# Designing a nanobody against a YybH family protein

The target is a YybH family protein from Phenylobacterium sp.

Target sequence: MRSEIEATLAKWVEAYGRQDPAALAALYTPDALFFGGSGGLYRGQDGARAYFSAMPTRVKPSMVFRDVTLMPLGEDAVNVAMIGAAGAEGADPRDIRFSQTHVRTPDGWRIASHHGSVG

Starting nanobody binder, numbered sequentially along the chain: QVQLQESGGGLVQPGGSLRLSCAASGRTLSDGAVSWFRQAPGKEREFVAVARFNGDKTFYADSVQGRFTVSRDDAKNTVYLQMNSLKPEDTAVYYCAIPDVESGFFDFGYWGQGTQVTVSS

In silico complex, binder last:
């Protein structure tokens, strides 16, 4: 479970660093519920893609997750909380608090619920 | 200083149409993306649409897909939300927002004050 969640988060970090909204969106379930930063509710993979597509282009953007905490909800679901140090070339990192629910699907683990907040 | 102002809201019957405007000053909208959100009374603000002007992609919430269309007028520094086939469920205050490019984050740093849309028979 932990290694599978960490593998999903590694894919998220890699896609974020490439500024690839479609690759990021593919990590979410079709019915995902998504709150990013200061926006409103986004729904599904298309909602996640819309959120990331609205963000400005950055030079060498990065995300480093730390304090990754798992709370299993059974064999097929887990709540995940972590701090993400979001950075870019020429800027100091800024911490983002994440709360996510990951679920097992036939195609692997996917994010069914996402909340990010600055702070 | 960046400012956004929505306009074009009003009262309309179901099946009707409205066109909302999001006019900007202090920044050129064609350099990025403009997002539309709405908030119904007692509900959380939700995503409606985004137009990405330095790419050709526009995305819509499922609830408005096929009924709402985003367009722009670069000469007026204005983005439009054409809302057709309006339903009572579309009743909300509509906001436009853009990210704060200086912060480099997930934030929508600039918001308009909102324009009320009421769909009622």

All structures and binding effects here are computer predictions, not measurements.

1. Binder F59, in CDR2, lies against target R49, A50 and S53, while binder F106, in CDR3, contacts target Y16, Y51, M63 and I96. Were the binder to carry F to D at position 59 and F to S at position 106, how would it fare? Likely far worse than the starting baseline. No reliable binding mode emerges. Trading aromatic rings for small polar groups probably removes needed hydrophobic contact, though either substitution could be responsible.

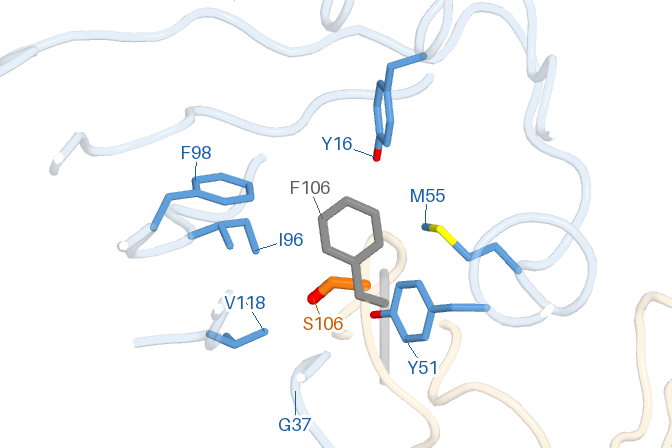
F to S at position 106 near target Y16, Y51 and I96, with the old side chain gray, the new one orange and target residues blue. Dashes in these pictures mark polar contacts in a single prediction; some don't hold up in repeat predictions, and the text doesn't count them.

2. Binder D107, in CDR3, only grazes target G37, S38 and M55. Suppose D to G at position 107 were introduced: what would happen to binding? It would probably weaken. The glycine just brushes S38, and binder R45 loses its hydrogen bond to that residue's backbone. Glycine's flexibility may unsettle the loop.

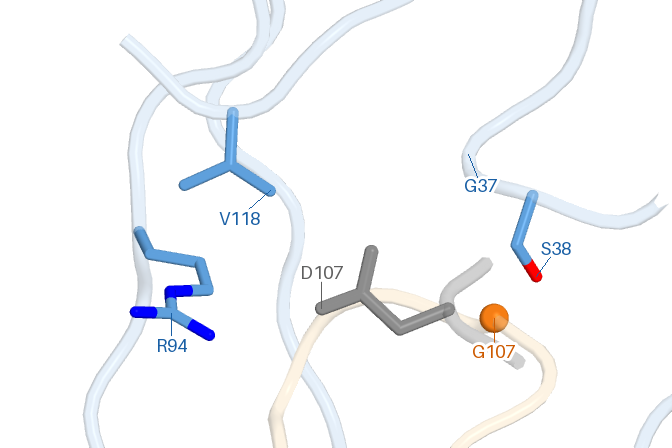
D to G at position 107, with target G37, S38 and R94.

3. Binder V101, in CDR3, rests on target P56, and its backbone hydrogen-bonds to target R58. Briefly, what does V to T at position 101 do to binding? It is predicted to improve it, making this the new baseline. Threonine keeps the P56 contact but not the R58 bond, while binder S103 gains hydrogen bonds to target R58 and R94, and binder G104 to target D92. A similarly shaped but more polar side chain may suit this charged neighborhood.

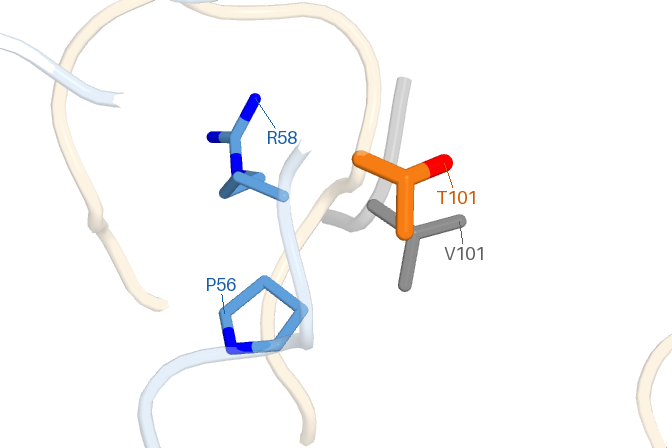
V to T at position 101, with target P56 and R58.

4. Binder F59 meets target R49, A50 and S53, and binder F105 lies against target M63, A86, R94 and I96. How would you characterise the outcome of F to R at position 59 with F to S at position 105? Severely impaired binding is predicted, with no dependable placement on the target. Arginine may repel R49, and serine cannot cover the ring's largely nonpolar patch, but the effects cannot be separated.

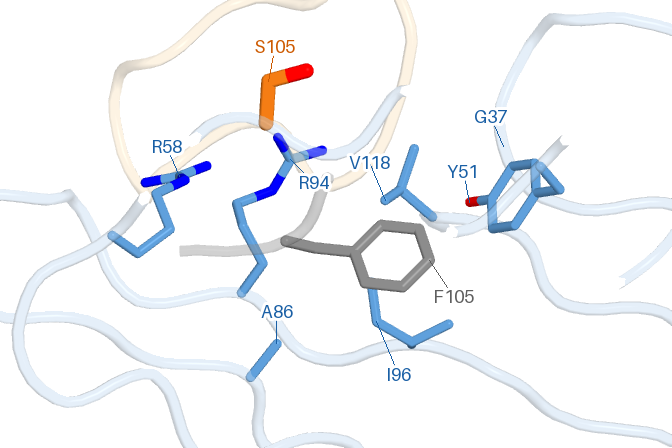
F to S at position 105, laid onto the earlier design's pose, with target A86, R94 and I96.

5. Binder E102 and G104, in CDR3, both form backbone hydrogen bonds with target D92. Were the binder to carry E to L at position 102 and G to E at position 104, how would it compare? Likely worse than the baseline. L102 finds no lasting contact, E104 only skims target R58, and binder F105 leaves target A86 and R94. A negative charge near D92 may displace the loop, though the leucine could also contribute.

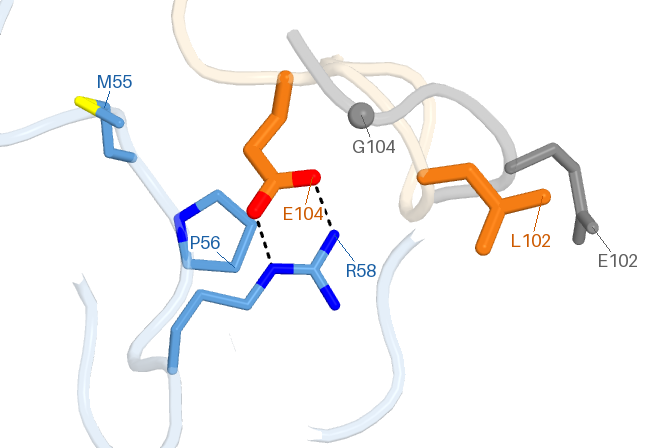
E to L at position 102 and G to E at position 104, with the old binder laid onto the new pose, near target P56 and R58.

6. Binder A33, in CDR1, touches target A54. Suppose A to M at position 33 were introduced: what would happen? Binding would probably weaken. Methionine still meets A54, but binder S103 and F105 lose target R94, and a new salt bridge from binder E46 to target R43 does not compensate. The long side chain may shift the binder's seating.

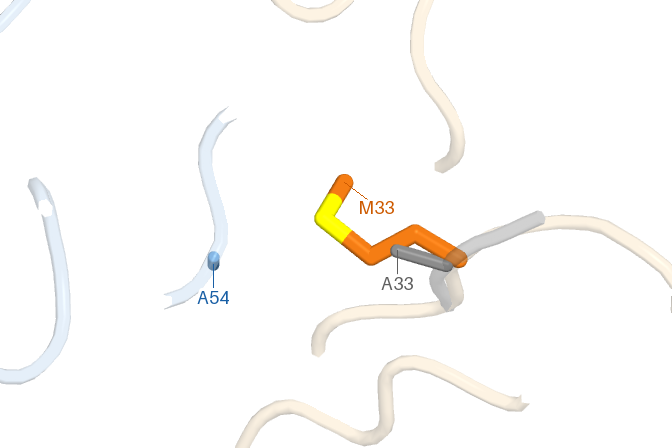
A to M at position 33, with the old binder laid onto the new pose, beside target A54.

7. Binder G104 hydrogen-bonds to target D92, and binder F106 now sits against target Y51, A54, M55 and P56. Briefly, what do G to P at position 104 and F to I at position 106 do? Little to predicted binding, so the baseline stays. Proline meets target A86, G87, A91 and R94, and isoleucine meets Y51, F52 and M55. Lost hydrogen bonds, including binder S103's to R94, may offset this packing.

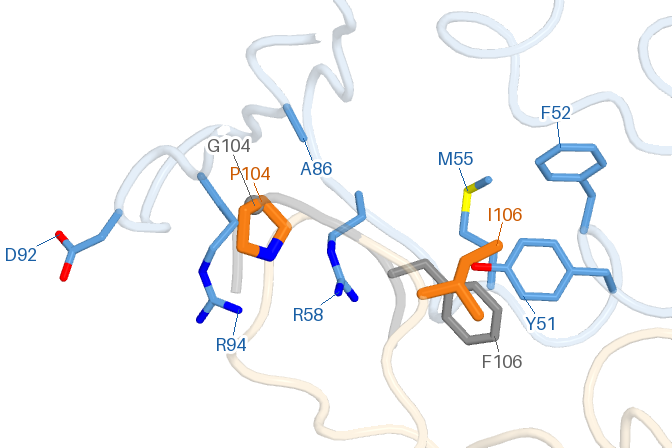
G to P at position 104 and F to I at position 106, with target Y51, F52, M55, A86 and R94.

8. Binder S35 lightly touches target A54, and binder R52, in CDR2, rests on target S53. How would you characterise the outcome of S to K at position 35 with R to K at position 52? Greatly impaired binding is expected. K35 hydrogen-bonds to target Y42 and Y51, and K52 to target M55, but binder R45 and F47 lose hydrogen bonds to the backbone of target S38, G39 and L41. Burying a long, charged lysine at 35 may pry the framework away, although neither substitution is tested alone.

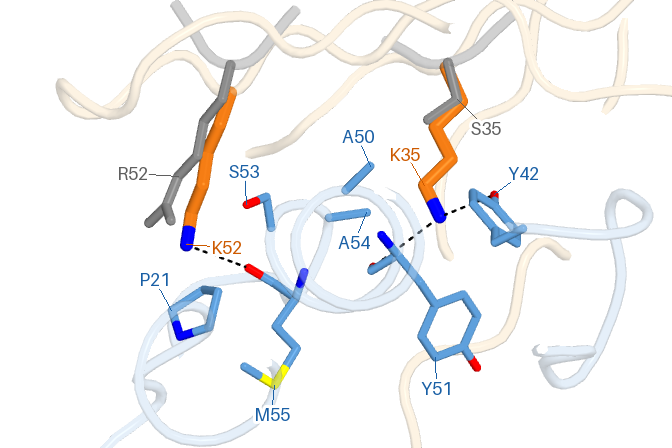
S to K at position 35 and R to K at position 52, with target Y42, Y51, S53 and M55.

9. Binder F59 contacts target R49, A50 and S53, and binder S103 hydrogen-bonds to target R58 and R94. Were the binder to carry F to P at position 59 and S to Q at position 103, how would it fare? Likely on par with the baseline, which is retained. Proline covers target D46, R49 and A50, and glutamine preserves serine's bonds. Position 59 apparently does not require an aromatic ring.

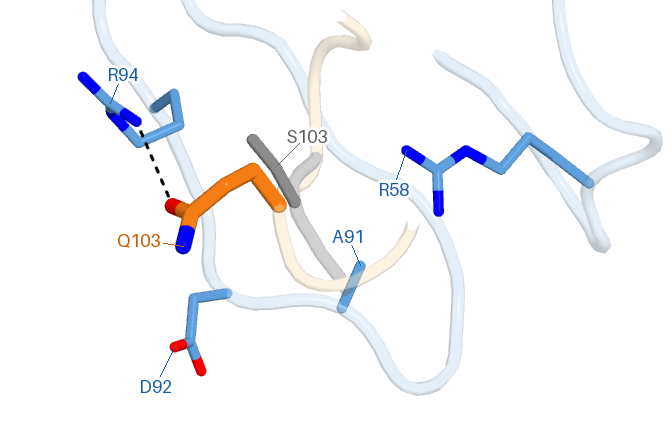
S to Q at position 103, with target R58, D92 and R94.

10. Binder F59 lies along target R49, A50 and S53, and binder F106 against target Y51, A54, M55 and P56. Suppose F to M at position 59 and F to L at position 106 were introduced: what would happen? Binding would likely improve, and the pair enters the baseline. Methionine contacts target D46, R49 and A50, leucine keeps Y51, A54 and M55, and binder G104's backbone bond moves from target D92 to Y16. Aliphatic side chains may fit these surfaces more easily, but the credit cannot be divided.

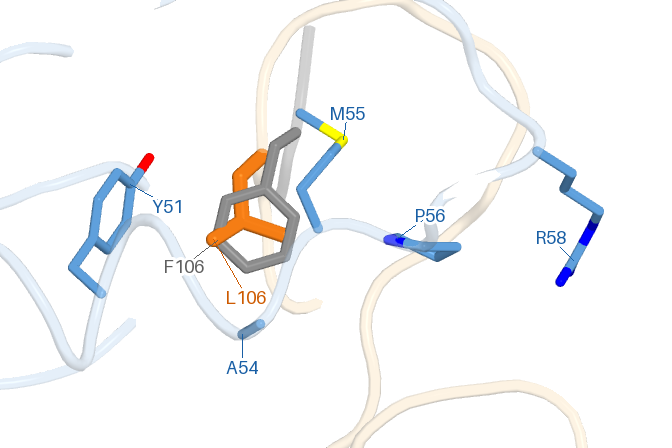
F to L at position 106, with target Y51, A54, M55 and P56.

11. Binder G104 now hydrogen-bonds through its backbone to target Y16. Briefly, what does G to T at position 104 do? It has essentially no predicted effect and is not kept. Threonine adds hydrogen bonds to the backbone of target A86 and D92, while binder R45 and D107 lose theirs to target S38, and binder L106 to target Y51. Gains and losses seem to cancel.

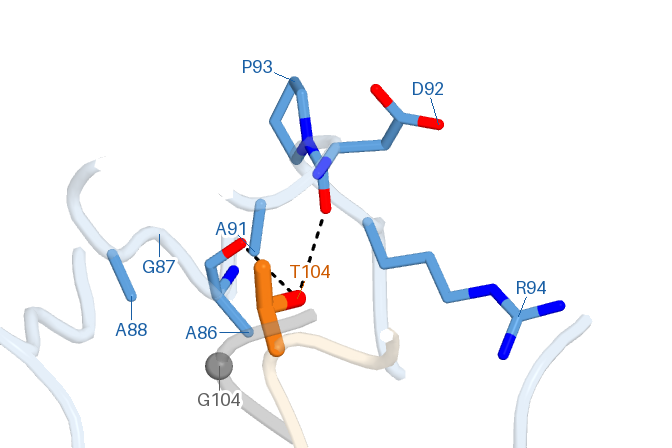
G to T at position 104, with target A86, G87, A91 and D92.

12. Binder G104 still offers only its backbone to target Y16. How would you characterise the outcome of G to P at position 104 alone? Improved binding is predicted, giving a new baseline. Proline keeps the Y16 bond and nestles against target A86, G87, A91, P93 and R94. Its ring probably fills space and stiffens the loop, a benefit not apparent in trial 7, where positions 59 and 106 differed.

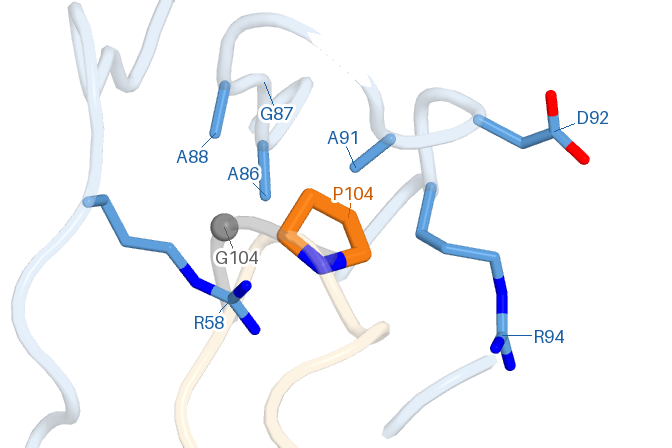
G to P at position 104, with target A86, G87, A91 and R94.

13. In CDR3, binder P99 touches target P56, and binder F108 covers target S38, G39 and A54. Were the binder to carry P to S at position 99 and F to Y at position 108, how would it compare? Likely far worse than the baseline. Serine holds no stable contact, and tyrosine packs only against G39, though its backbone still bonds to S38. Lost loop rigidity, a poorly accommodated hydroxyl, or both may be responsible.

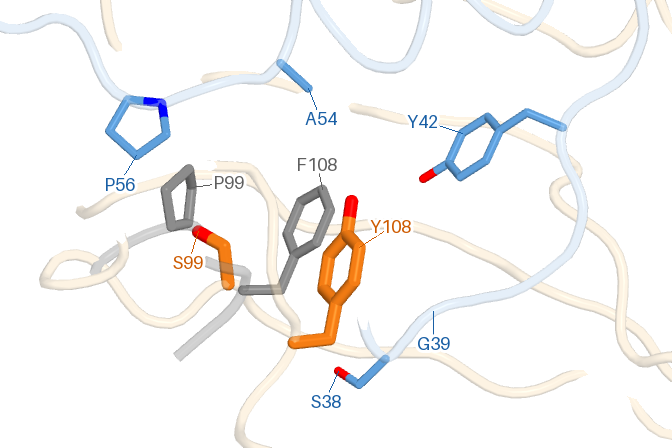
P to S at position 99 and F to Y at position 108, with target S38, G39, A54 and P56.

14. Binder A33 meets target A54, and binder L106 meets target Y51, A54 and M55. Suppose A to L at position 33 and L to I at position 106 were introduced: what would happen? Binding would likely improve, and both join the baseline. L33 stays on A54, while I106 adds target F52. Branched hydrophobic side chains may fit this helix more snugly, leucine perhaps suiting 33 better than the longer methionine, though neither substitution is isolated.

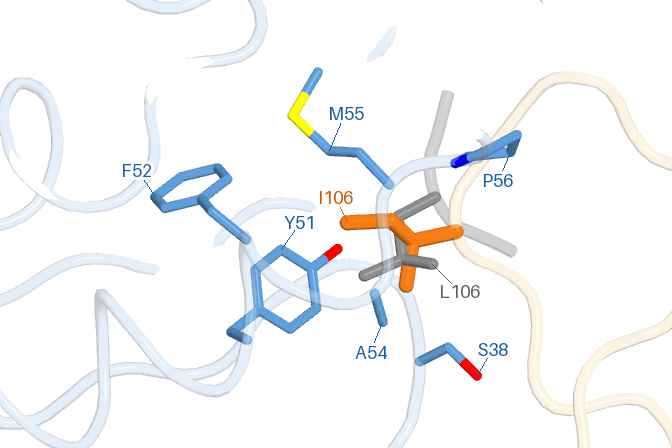
L to I at position 106, with target Y51, F52, A54 and M55.

15. Binder F108 lies over target S38 and G39, its backbone bonded to S38. Briefly, what does F to I at position 108 do? It is predicted to impair binding. Isoleucine keeps those contacts, so they do not explain the drop, although binder R52 loses its bond to target M55. A flat ring may cover this glycine-rich loop better.

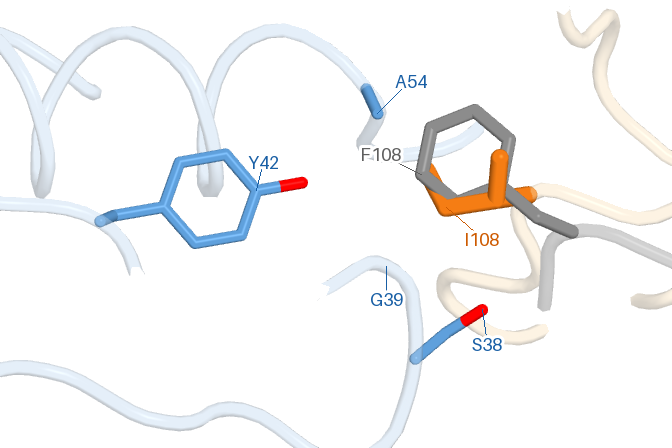
F to I at position 108, with target S38, G39 and Y42.

16. Binder L33 rests against target A54. How would you characterise the outcome of L to G at position 33? Sharply impaired binding is predicted. Glycine hardly reaches target S53 and A54, and binder P104 and F105 lose target A88. Removing the side chain probably leaves a gap and loosens the binder's seating.

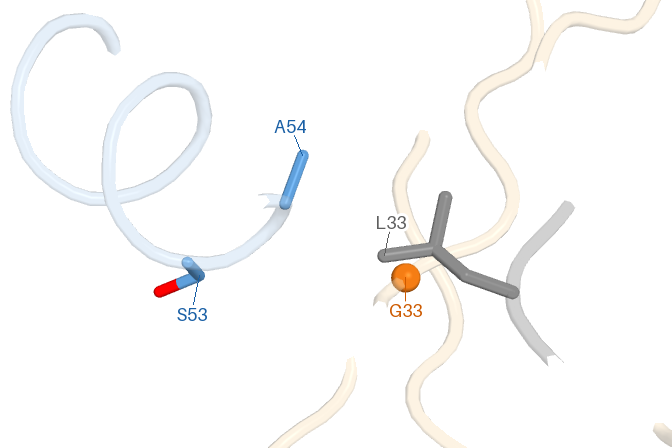
L to G at position 33, with target S53 and A54.

The best design comes from trial 14. It carries L33, M59, T101, P104 and I106, has a confidently modelled interface, and is predicted to bind far better than the start.

Final sequence: QVQLQESGGGLVQPGGSLRLSCAASGRTLSDGLVSWFRQAPGKEREFVAVARFNGDKTMYADSVQGRFTVSRDDAKNTVYLQMNSLKPEDTAVYYCAIPDTESPFIDFGYWGQGTQVTVSS

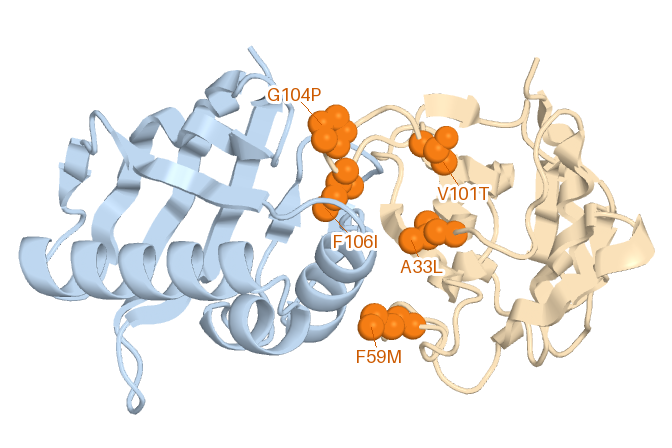
The final complex, with the target pale blue, the binder pale orange and side chains that differ from the start as orange spheres.

Against this target, the predictions favor nonpolar side chains along the helix around R49 to A54: methionine at binder position 59, leucine at 33, and isoleucine at 106 against target Y51, F52 and M55. In CDR3 they favor threonine at 101 near target R58, proline at 104 by target A88 and A91, and keeping F105 against target A86 and R94. Binder F108 and framework residues F37, R45, F47 and W111 hold the target stretch from S38 to Y42 through aromatic packing and backbone hydrogen bonds.

The predictions disfavor glycine at binder position 33 or 107, methionine at 33 and isoleucine at 108. Less certainly, since these were tried only in pairs, they also disfavor charge at 35, 59 or 104, serine at 99, 105 or 106, lysine at 52, leucine at 102 and tyrosine at 108. Extra hydrogen bonds appear to offer little when they cost the binder its existing hold.